# Reading the interface between a nanobody and a bacterial nitroreductase domain protein

The starting design is a 118-residue nanobody (VHH) modelled against a bacterial nitroreductase domain-containing protein.

Target sequence: MNVSDAIRLKRAIRQFKDIPLPDDVVAAILNAGRRAQSSKNTQPWHFIAIRDKVVLQSLAECGPWAGHLVGAALGVALVSEDPSQRFQILFDLGQAAAYMQLAAWELGVGTCPATIYEPDRARQVLGFPPELQLRFALSFGYPLEEDRLTTPPMKGGRRTFDEVVHWDKW

Starting nanobody: QVQLQESGGGLVQAGGSLRLSCAASGSTSSIDGMGWYRQAPGKEREFVAAINDVGITFYADSVKGRFTISRDNAKNTVYLQMNSLKPEDTAVYYCAVATQDDDDDPYWGQGTQVTVSS

Modelled complex:
Amino acid sequence: MNVSDAIRLKRAIRQFKDIPLPDDVVAAILNAGRRAQSSKNTQPWHFIAIRDKVVLQSLAECGPWAGHLVGAALGVALVSEDPSQRFQILFDLGQAAAYMQLAAWELGVGTCPATIYEPDRARQVLGFPPELQLRFALSFGYPLEEDRLTTPPMKGGRRTFDEVVHWDKW
Amino acid sequence: QVQLQESGGGLVQAGGSLRLSCAASGSTSSIDGMGWYRQAPGKEREFVAAINDVGITFYADSVKGRFTISRDNAKNTVYLQMNSLKPEDTAVYYCAVATQDDDDDPYWGQGTQVTVSS
């Protein structure tokens, strides 16, 4: 699958097969995030890679929409300095997350972002230091329905090109 | 597919109370979280409150202490008890239900109007 196809087809996958990801697949996903560009090359991210089902279940309880982590083969928590201190951190984390998701999609691995609504609870689950923060995690796994990697979304499409693109000015 | 039926909106004076309900029907076995968003005219839809399948609750700072979310898992119904209402709470309130479906959008209700007069 090339980059253009991955961008066109990529969507949230929330239902996964109960099959572990091979170590080389996990490494490829994490390395894609590590290679993302960042403001002044600060690389503000730390990735906590989670395969333990008990830890995934506990992390899923840290947000109302994070239930897809329970069935994932891999969770990745994107830990950084508190983004409220420097807004570029969110942009940088978003690029790392996008690289991981596209790399996963190329490898036949489904993925979905999860918002962490209870970061203090997530710190208790994952053990990251009190000066660091967690707002987002990603789930990864082989899709329960394999054709979901190649089938366009049924809903949750995108606004048209002319609605979102503004030339030279607003 | 999940279908959502909202009720309980209306007109109320500042300081008053309302209770919103949202019943889910259809393919409800895949429901994860249930919650509420609201949208005032000319503003983006904003998070209000949510409750997961084991009863853990989440609130926006603007409603914390005034609103209480609960759910009845046997009826697949989520409730929002809104106390000490303020004119700034005036909005269309939308039920939101997350499922294990692989689409980008959650399921949304049609919305119920809450109007708080001063």

Numbering runs sequentially along each chain, without an antibody scheme. All structures here are computed, and each outcome is inferred from a predicted interface rather than measured.

The nanobody covers two patches. Its framework residues Tyr37 and Phe47, along with Ala50 and Phe58 in CDR2 and Ala98 in CDR3, sit around target Pro64, Trp65 and Tyr117. A run of CDR3 aspartates, Asp101 to Asp105, reaches toward target Arg14, Arg148, Lys155 and Arg158. Each step makes one or more swaps in the working design, the best nanobody so far, and is judged against it.

## Step 1: V54Y

Val54 in CDR2 only grazes target Glu61. The binder bearing V54Y is predicted to underperform the starting design. The model cannot place it confidently, so there are no contacts to explain why, though the ring may be too bulky here. Val54 stays.

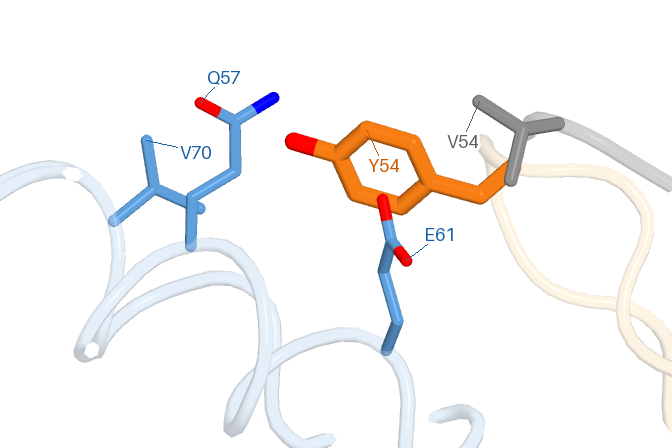
V54Y overlaid on the earlier pose near target Gln57, Glu61 and Val70, with the old side chain gray, the new one orange and target residues blue. In every panel, a dashed line is a polar contact in that particular model; some don't hold up in repeat predictions, and the text doesn't count them.

## Step 2: I56R and Q100L

Ile56 in CDR2 rests on target Glu61. Gln100 in CDR3 lies against target Gln15 and hydrogen bonds to it through the backbone. If these swaps are made, predicted binding is far better, and both enter the working design.

Arg56 forms a salt bridge with target Glu118 and bonds to the Glu61 backbone, despite lying near positive Arg121. Leu100 keeps the backbone bond and extends its packing to target Gly67 and His68. Charge pairing and broader nonpolar contact could both help, and neither swap is tested alone.

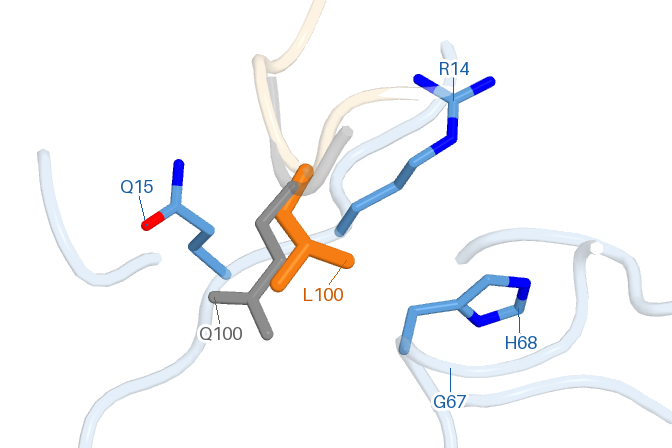
Q100L beside target Arg14, Gln15, Gly67 and His68.

## Step 3: D32I and D101S

Asp32 in CDR1 hydrogen bonds to the backbone of target Gly67, and Asp101 in CDR3 makes a backbone bond to target Arg14. With D32I and D101S, the modelled association improves, so both carry forward.

Ile32 packs against target Trp65 and Gly67, while Ser101 hardly reaches the target. A hydrophobic neighbor for the tryptophan plausibly outweighs the lost hydrogen bonds, but removing Asp101 may contribute too.

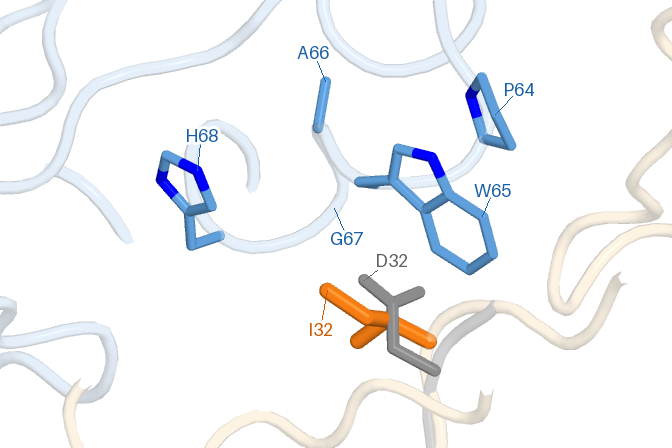
D32I next to target Pro64, Trp65, Ala66, Gly67 and His68.

## Step 4: I32L and L100F

Ile32 contacts target Trp65 and Gly67, and Leu100 now contacts target Arg14, Gln15 and His68. Carrying I32L and L100F, the binder is expected to attach about as firmly as before.

Leu32 keeps the same partners, and Phe100 covers target Gln15, Gly67 and His68. Both sites seem to allow some variety in hydrophobic shape. The working design is unchanged.

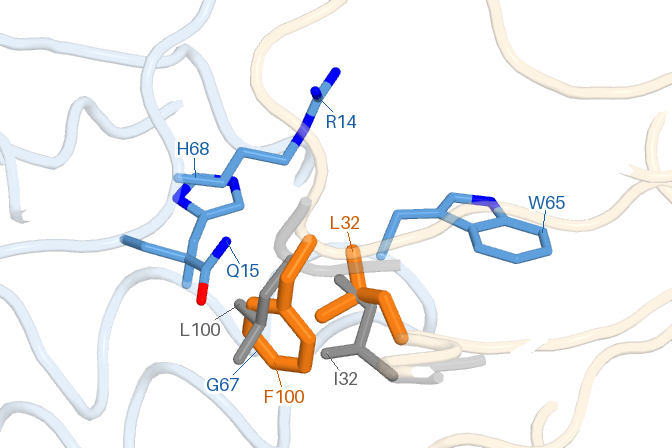
L100F and I32L among target Arg14, Gln15, Trp65, Gly67 and His68.

## Step 5: T57V and D105N

Thr57 in CDR2 brushes target Glu118, and Asp105 in CDR3 sits on target Gly156. The way I see it, this pair is close to a non-event for predicted binding, and it is not kept.

Val57 has no consistent contact, Asn105 leans on target Arg14, and binder Asp104 loses its salt bridge to target Arg158. Neither original side chain looks essential.

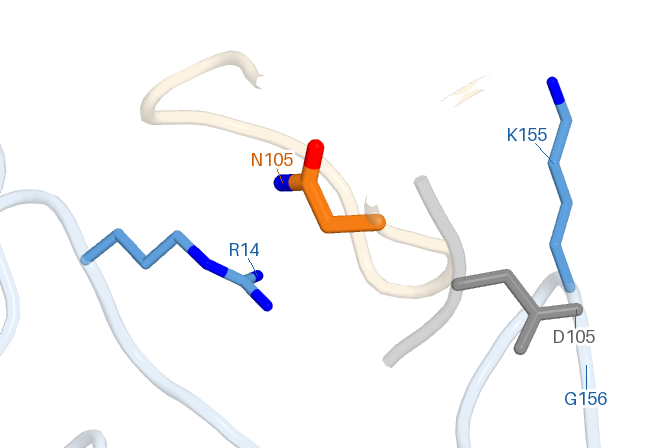
D105N near target Arg14, Lys155 and Gly156.

## Step 6: F58W

Phe58 in CDR2 lies across target Cys62, Gly63, Pro64 and Glu118. Following F58W, the binder is predicted to bind far less tightly.

Trp58 gains a hydrogen bond to target Glu118 but leaves Cys62, and binder Ile32, Arg56 and Leu100 each lose some packing. The larger ring probably disturbs the fit of the surrounding loops. Phe58 stays.

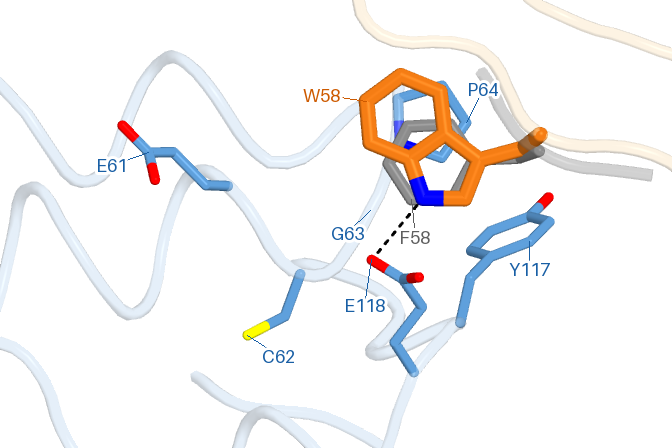
F58W against target Glu61, Cys62, Gly63, Pro64, Tyr117 and Glu118.

## Step 7: I32L and F58Y

Ile32 touches target Trp65 and Gly67, while Phe58 covers target Cys62 to Pro64 and Glu118. The binder bearing these swaps underperforms the working design in the prediction, and both are dropped.

Tyr58 bonds to the backbone of target Glu61 but, like tryptophan, loses Cys62. Leu32 retains only target Gly67. Since I32L was tolerated in step 4, I suspect the added hydroxyl, although this pair cannot prove it.

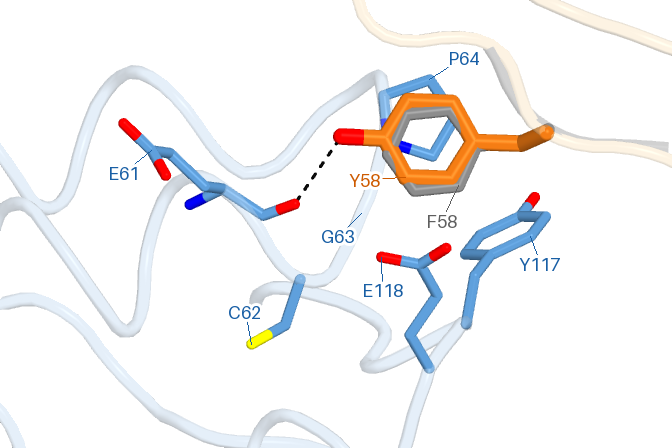
F58Y against target Glu61, Cys62, Gly63, Pro64, Tyr117 and Glu118.

## Step 8: A50S and F58L

Ala50 in CDR2 nestles against target Pro64 and Trp65, near where Phe58 meets the same loop. If A50S and F58L are made, computed binding is much poorer, so neither is kept.

No reliable pose emerges. Adding a hydroxyl at a nonpolar contact and removing a flat ring could each be costly, and the blame cannot be divided.

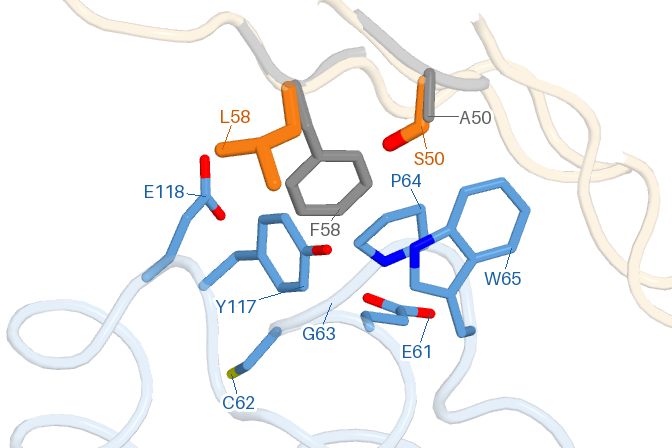
F58L and A50S overlaid on the earlier pose, with target Glu61 to Trp65, Tyr117 and Glu118.

## Step 9: A96Q and D103F

In CDR3, Ala96 skims target Trp65. Asp103 forms a salt bridge with target Arg148, bonds with Arg14 and Met154, and packs against Pro153 and Lys155. With these swaps, the predicted association deteriorates sharply, and both are discarded.

Gln96 still hardly meets the tryptophan. Phe103 lies on target Pro153, Gly157 and Arg158 without the aspartate's polar bonds, and binder Ile32 and Tyr37 lose interactions with target Trp65. Losing an acid in this basic patch is a likely cause, though Gln96 may share responsibility.

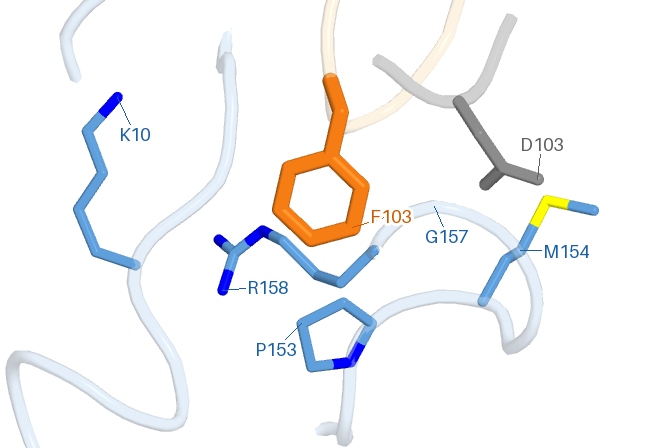
D103F, with the old binder overlaid on the new pose, near target Lys10, Pro153, Met154, Gly157 and Arg158.

## Step 10: A96T

Ala96 makes only marginal contact with target Trp65. Carrying A96T, the binder is predicted to attach with roughly equal firmness.

Thr96 does pack on target Trp65, but binder Ile32 stops doing so, which looks like an even trade. Ala96 stays.

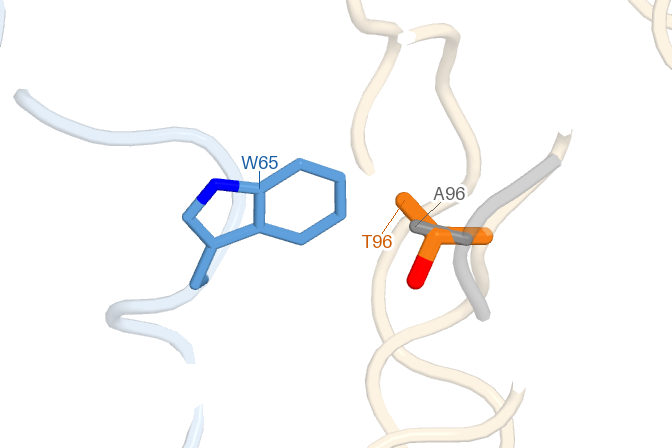
A96T beside target Trp65.

## Step 11: V54T

Val54 has no consistent target contact in the working design. As I read it, V54T is a gain for predicted binding, and it carries forward.

Thr54 packs against target Glu61 and hydrogen bonds to it. Binder Asn52 also gains a bond to Glu61 and contact with target Pro64, though binder Asp53 now sits near the glutamate's like charge. Threonine offers a hydrogen bond donor at about valine's size, which may be why it helps where the much larger tyrosine does not.

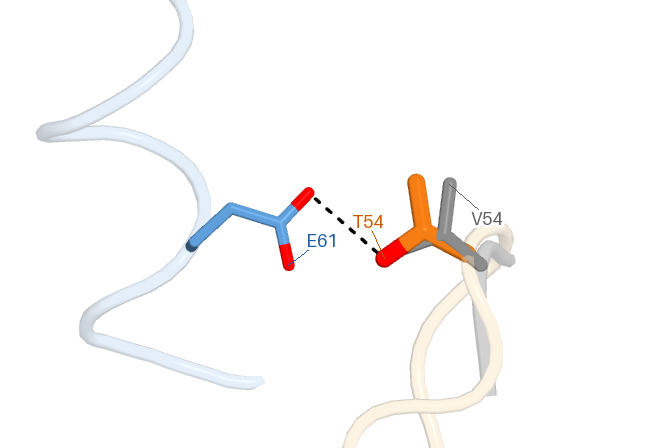
V54T beside target Glu61.

## Step 12: R56E and D105S

Arg56 pairs with target Glu118 and contacts Glu61 and Arg121. Asp105 now makes a backbone bond to target Lys155. Following R56E and D105S, the binder is expected to bind much less tightly, so both are rejected.

Glu56 finds a salt bridge with target Arg121 but brings negative charge close to Glu61, and binder Asn52 and Thr54 lose their bonds to that glutamate. Ser105 barely reaches the target. Position 105 tolerated losing its charge in step 5, making the reversal at 56 the likelier cause.

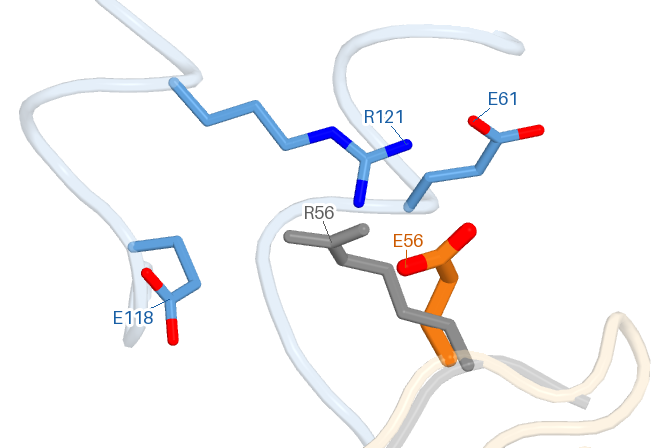
R56E among target Glu61, Glu118 and Arg121.

## Step 13: G35T

Gly35 in CDR1 only just meets target Trp65. The binder bearing G35T is predicted to fall far short of the working design.

Thr35 packs against target Trp65 and hydrogen bonds to it, but binder Tyr37 loses its hold on that residue and its bond to target Tyr117. Glycine probably leaves the room the tryptophan needs to sit against Tyr37, and it stays.

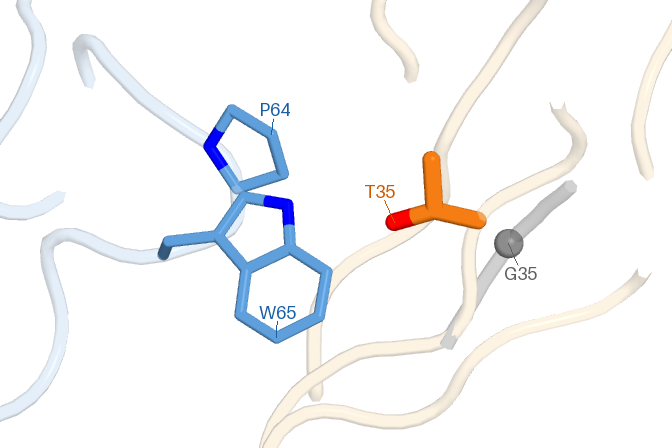
G35T next to target Pro64 and Trp65.

## Step 14: D102E and D104P

In CDR3, Asp102 now lightly touches target Ala12, Arg14 and Arg148. Asp104 bonds to the backbone of target Ala12 and pairs with Arg158. If these swaps are made, predicted binding is poorer, and neither is kept.

Glu102 forms a salt bridge with target Arg148, but Pro104 merely rests on Lys155, and binder Asp103 and Asp105 lose bonds to that target loop. Proline may bend CDR3 unfavorably, though its effect is not isolated.

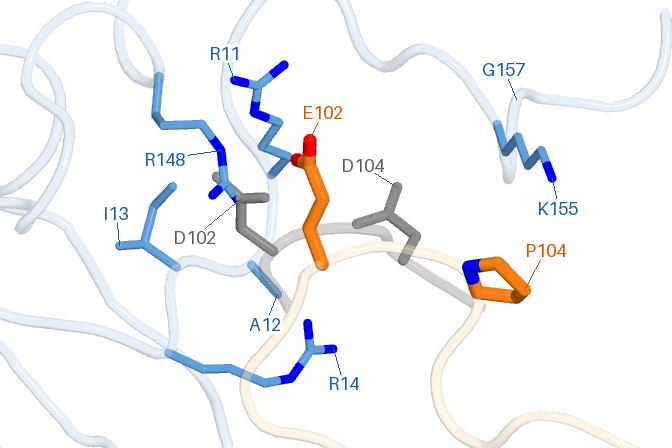
D102E and D104P near target Arg11 to Arg14, Arg148, Lys155 and Gly157.

## Step 15: A96Y and T99W

Ala96 grazes target Trp65, and Thr99 in CDR3 grazes target Arg14. With A96Y and T99W, the modelled association weakens greatly, so both are dropped.

Tyr96 packs on target Trp65 while binder Tyr37 loses that packing, and Trp99 adds little contact. This resembles the crowding suspected with G35T, but either ring could be responsible.

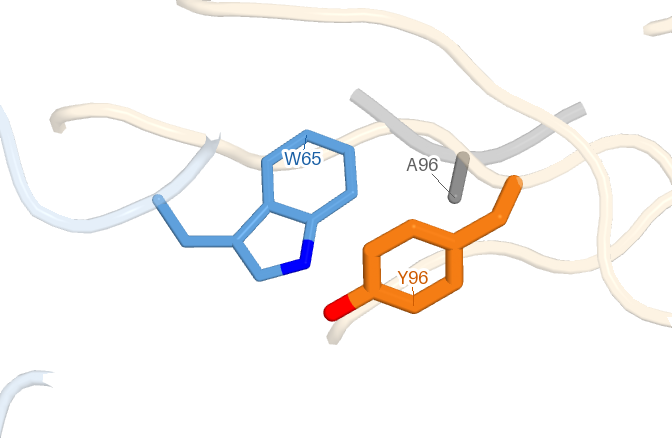
A96Y beside target Trp65.

## Step 16: N52G and Y107V

Asn52 in CDR2 bonds to target Glu61 and touches Pro64, while Tyr107 in CDR3 lies against target Lys155. Carrying these swaps, the binder is predicted to attach far less firmly.

Neither smaller residue keeps a consistent contact, and binder Thr54 also lets go of target Glu61. Support seems to be lost on both patches at once. The working design stands.

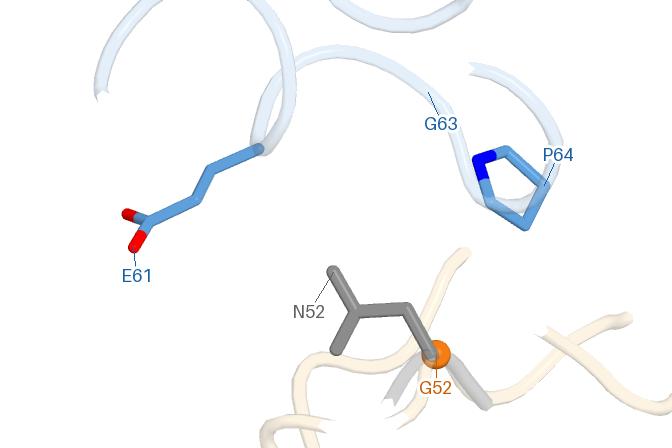
N52G near target Glu61, Gly63 and Pro64.

## Step 17: S101W and P106S

In CDR3, Ser101 has no lasting target contact, and Pro106 makes a backbone bond to target Lys155. To my eye, this pair is a large loss for predicted binding, and it is not kept.

Trp101 reaches target Gln15, but Ser106 loses contact, and binder Ile32 and Thr54 give up some packing. Added bulk or the loss of proline's rigidity could be shifting the pose.

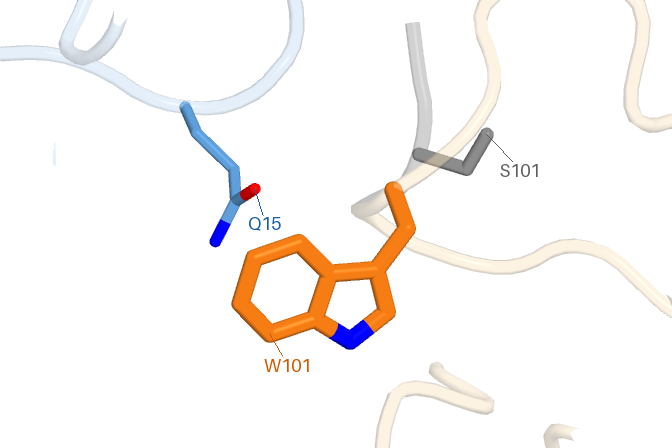
S101W beside target Gln15.

## The resulting design

The best design comes from step 11 and carries D32I, V54T, I56R, Q100L and D101S. Its modelled interface is confident, and its predicted binding is far better than the starting design's.

Final nanobody: QVQLQESGGGLVQAGGSLRLSCAASGSTSSIIGMGWYRQAPGKEREFVAAINDTGRTFYADSVKGRFTISRDNAKNTVYLQMNSLKPEDTAVYYCAVATLSDDDDPYWGQGTQVTVSS

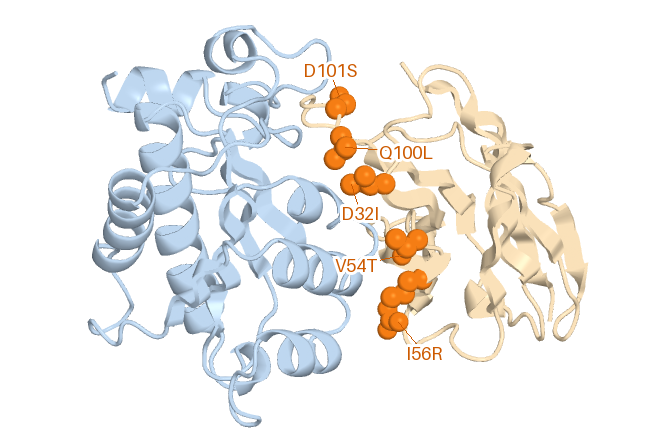
The final complex, with the target pale blue, the binder pale orange and side chains that differ from the start as orange spheres.

## What this target wants from a binder

Around target Pro64 and Trp65, the predictions favor a close, mostly nonpolar fit from binder Ile32, Tyr37, Ala50 and Phe58, with glycine at 35 and a small residue at 96. Every variant replacing Phe58 fares worse. Nearby, a hydrophobic residue at binder position 100 suits target Gln15 and His68.

At target Glu61 and Glu118, they favor compact hydrogen bond donors, binder Asn52 and Thr54, alongside positive Arg56. Facing the target's basic loops, they favor keeping binder Asp103, Asp104, Pro106 and Tyr107, although that evidence comes from paired swaps.

The changes to avoid are added bulk at binder positions 35, 54 and 58 and, probably, an acid at 56. A new hydrogen bond is not enough by itself, since F58W and G35T each gain one while displacing existing contacts, and both are predicted to bind far worse.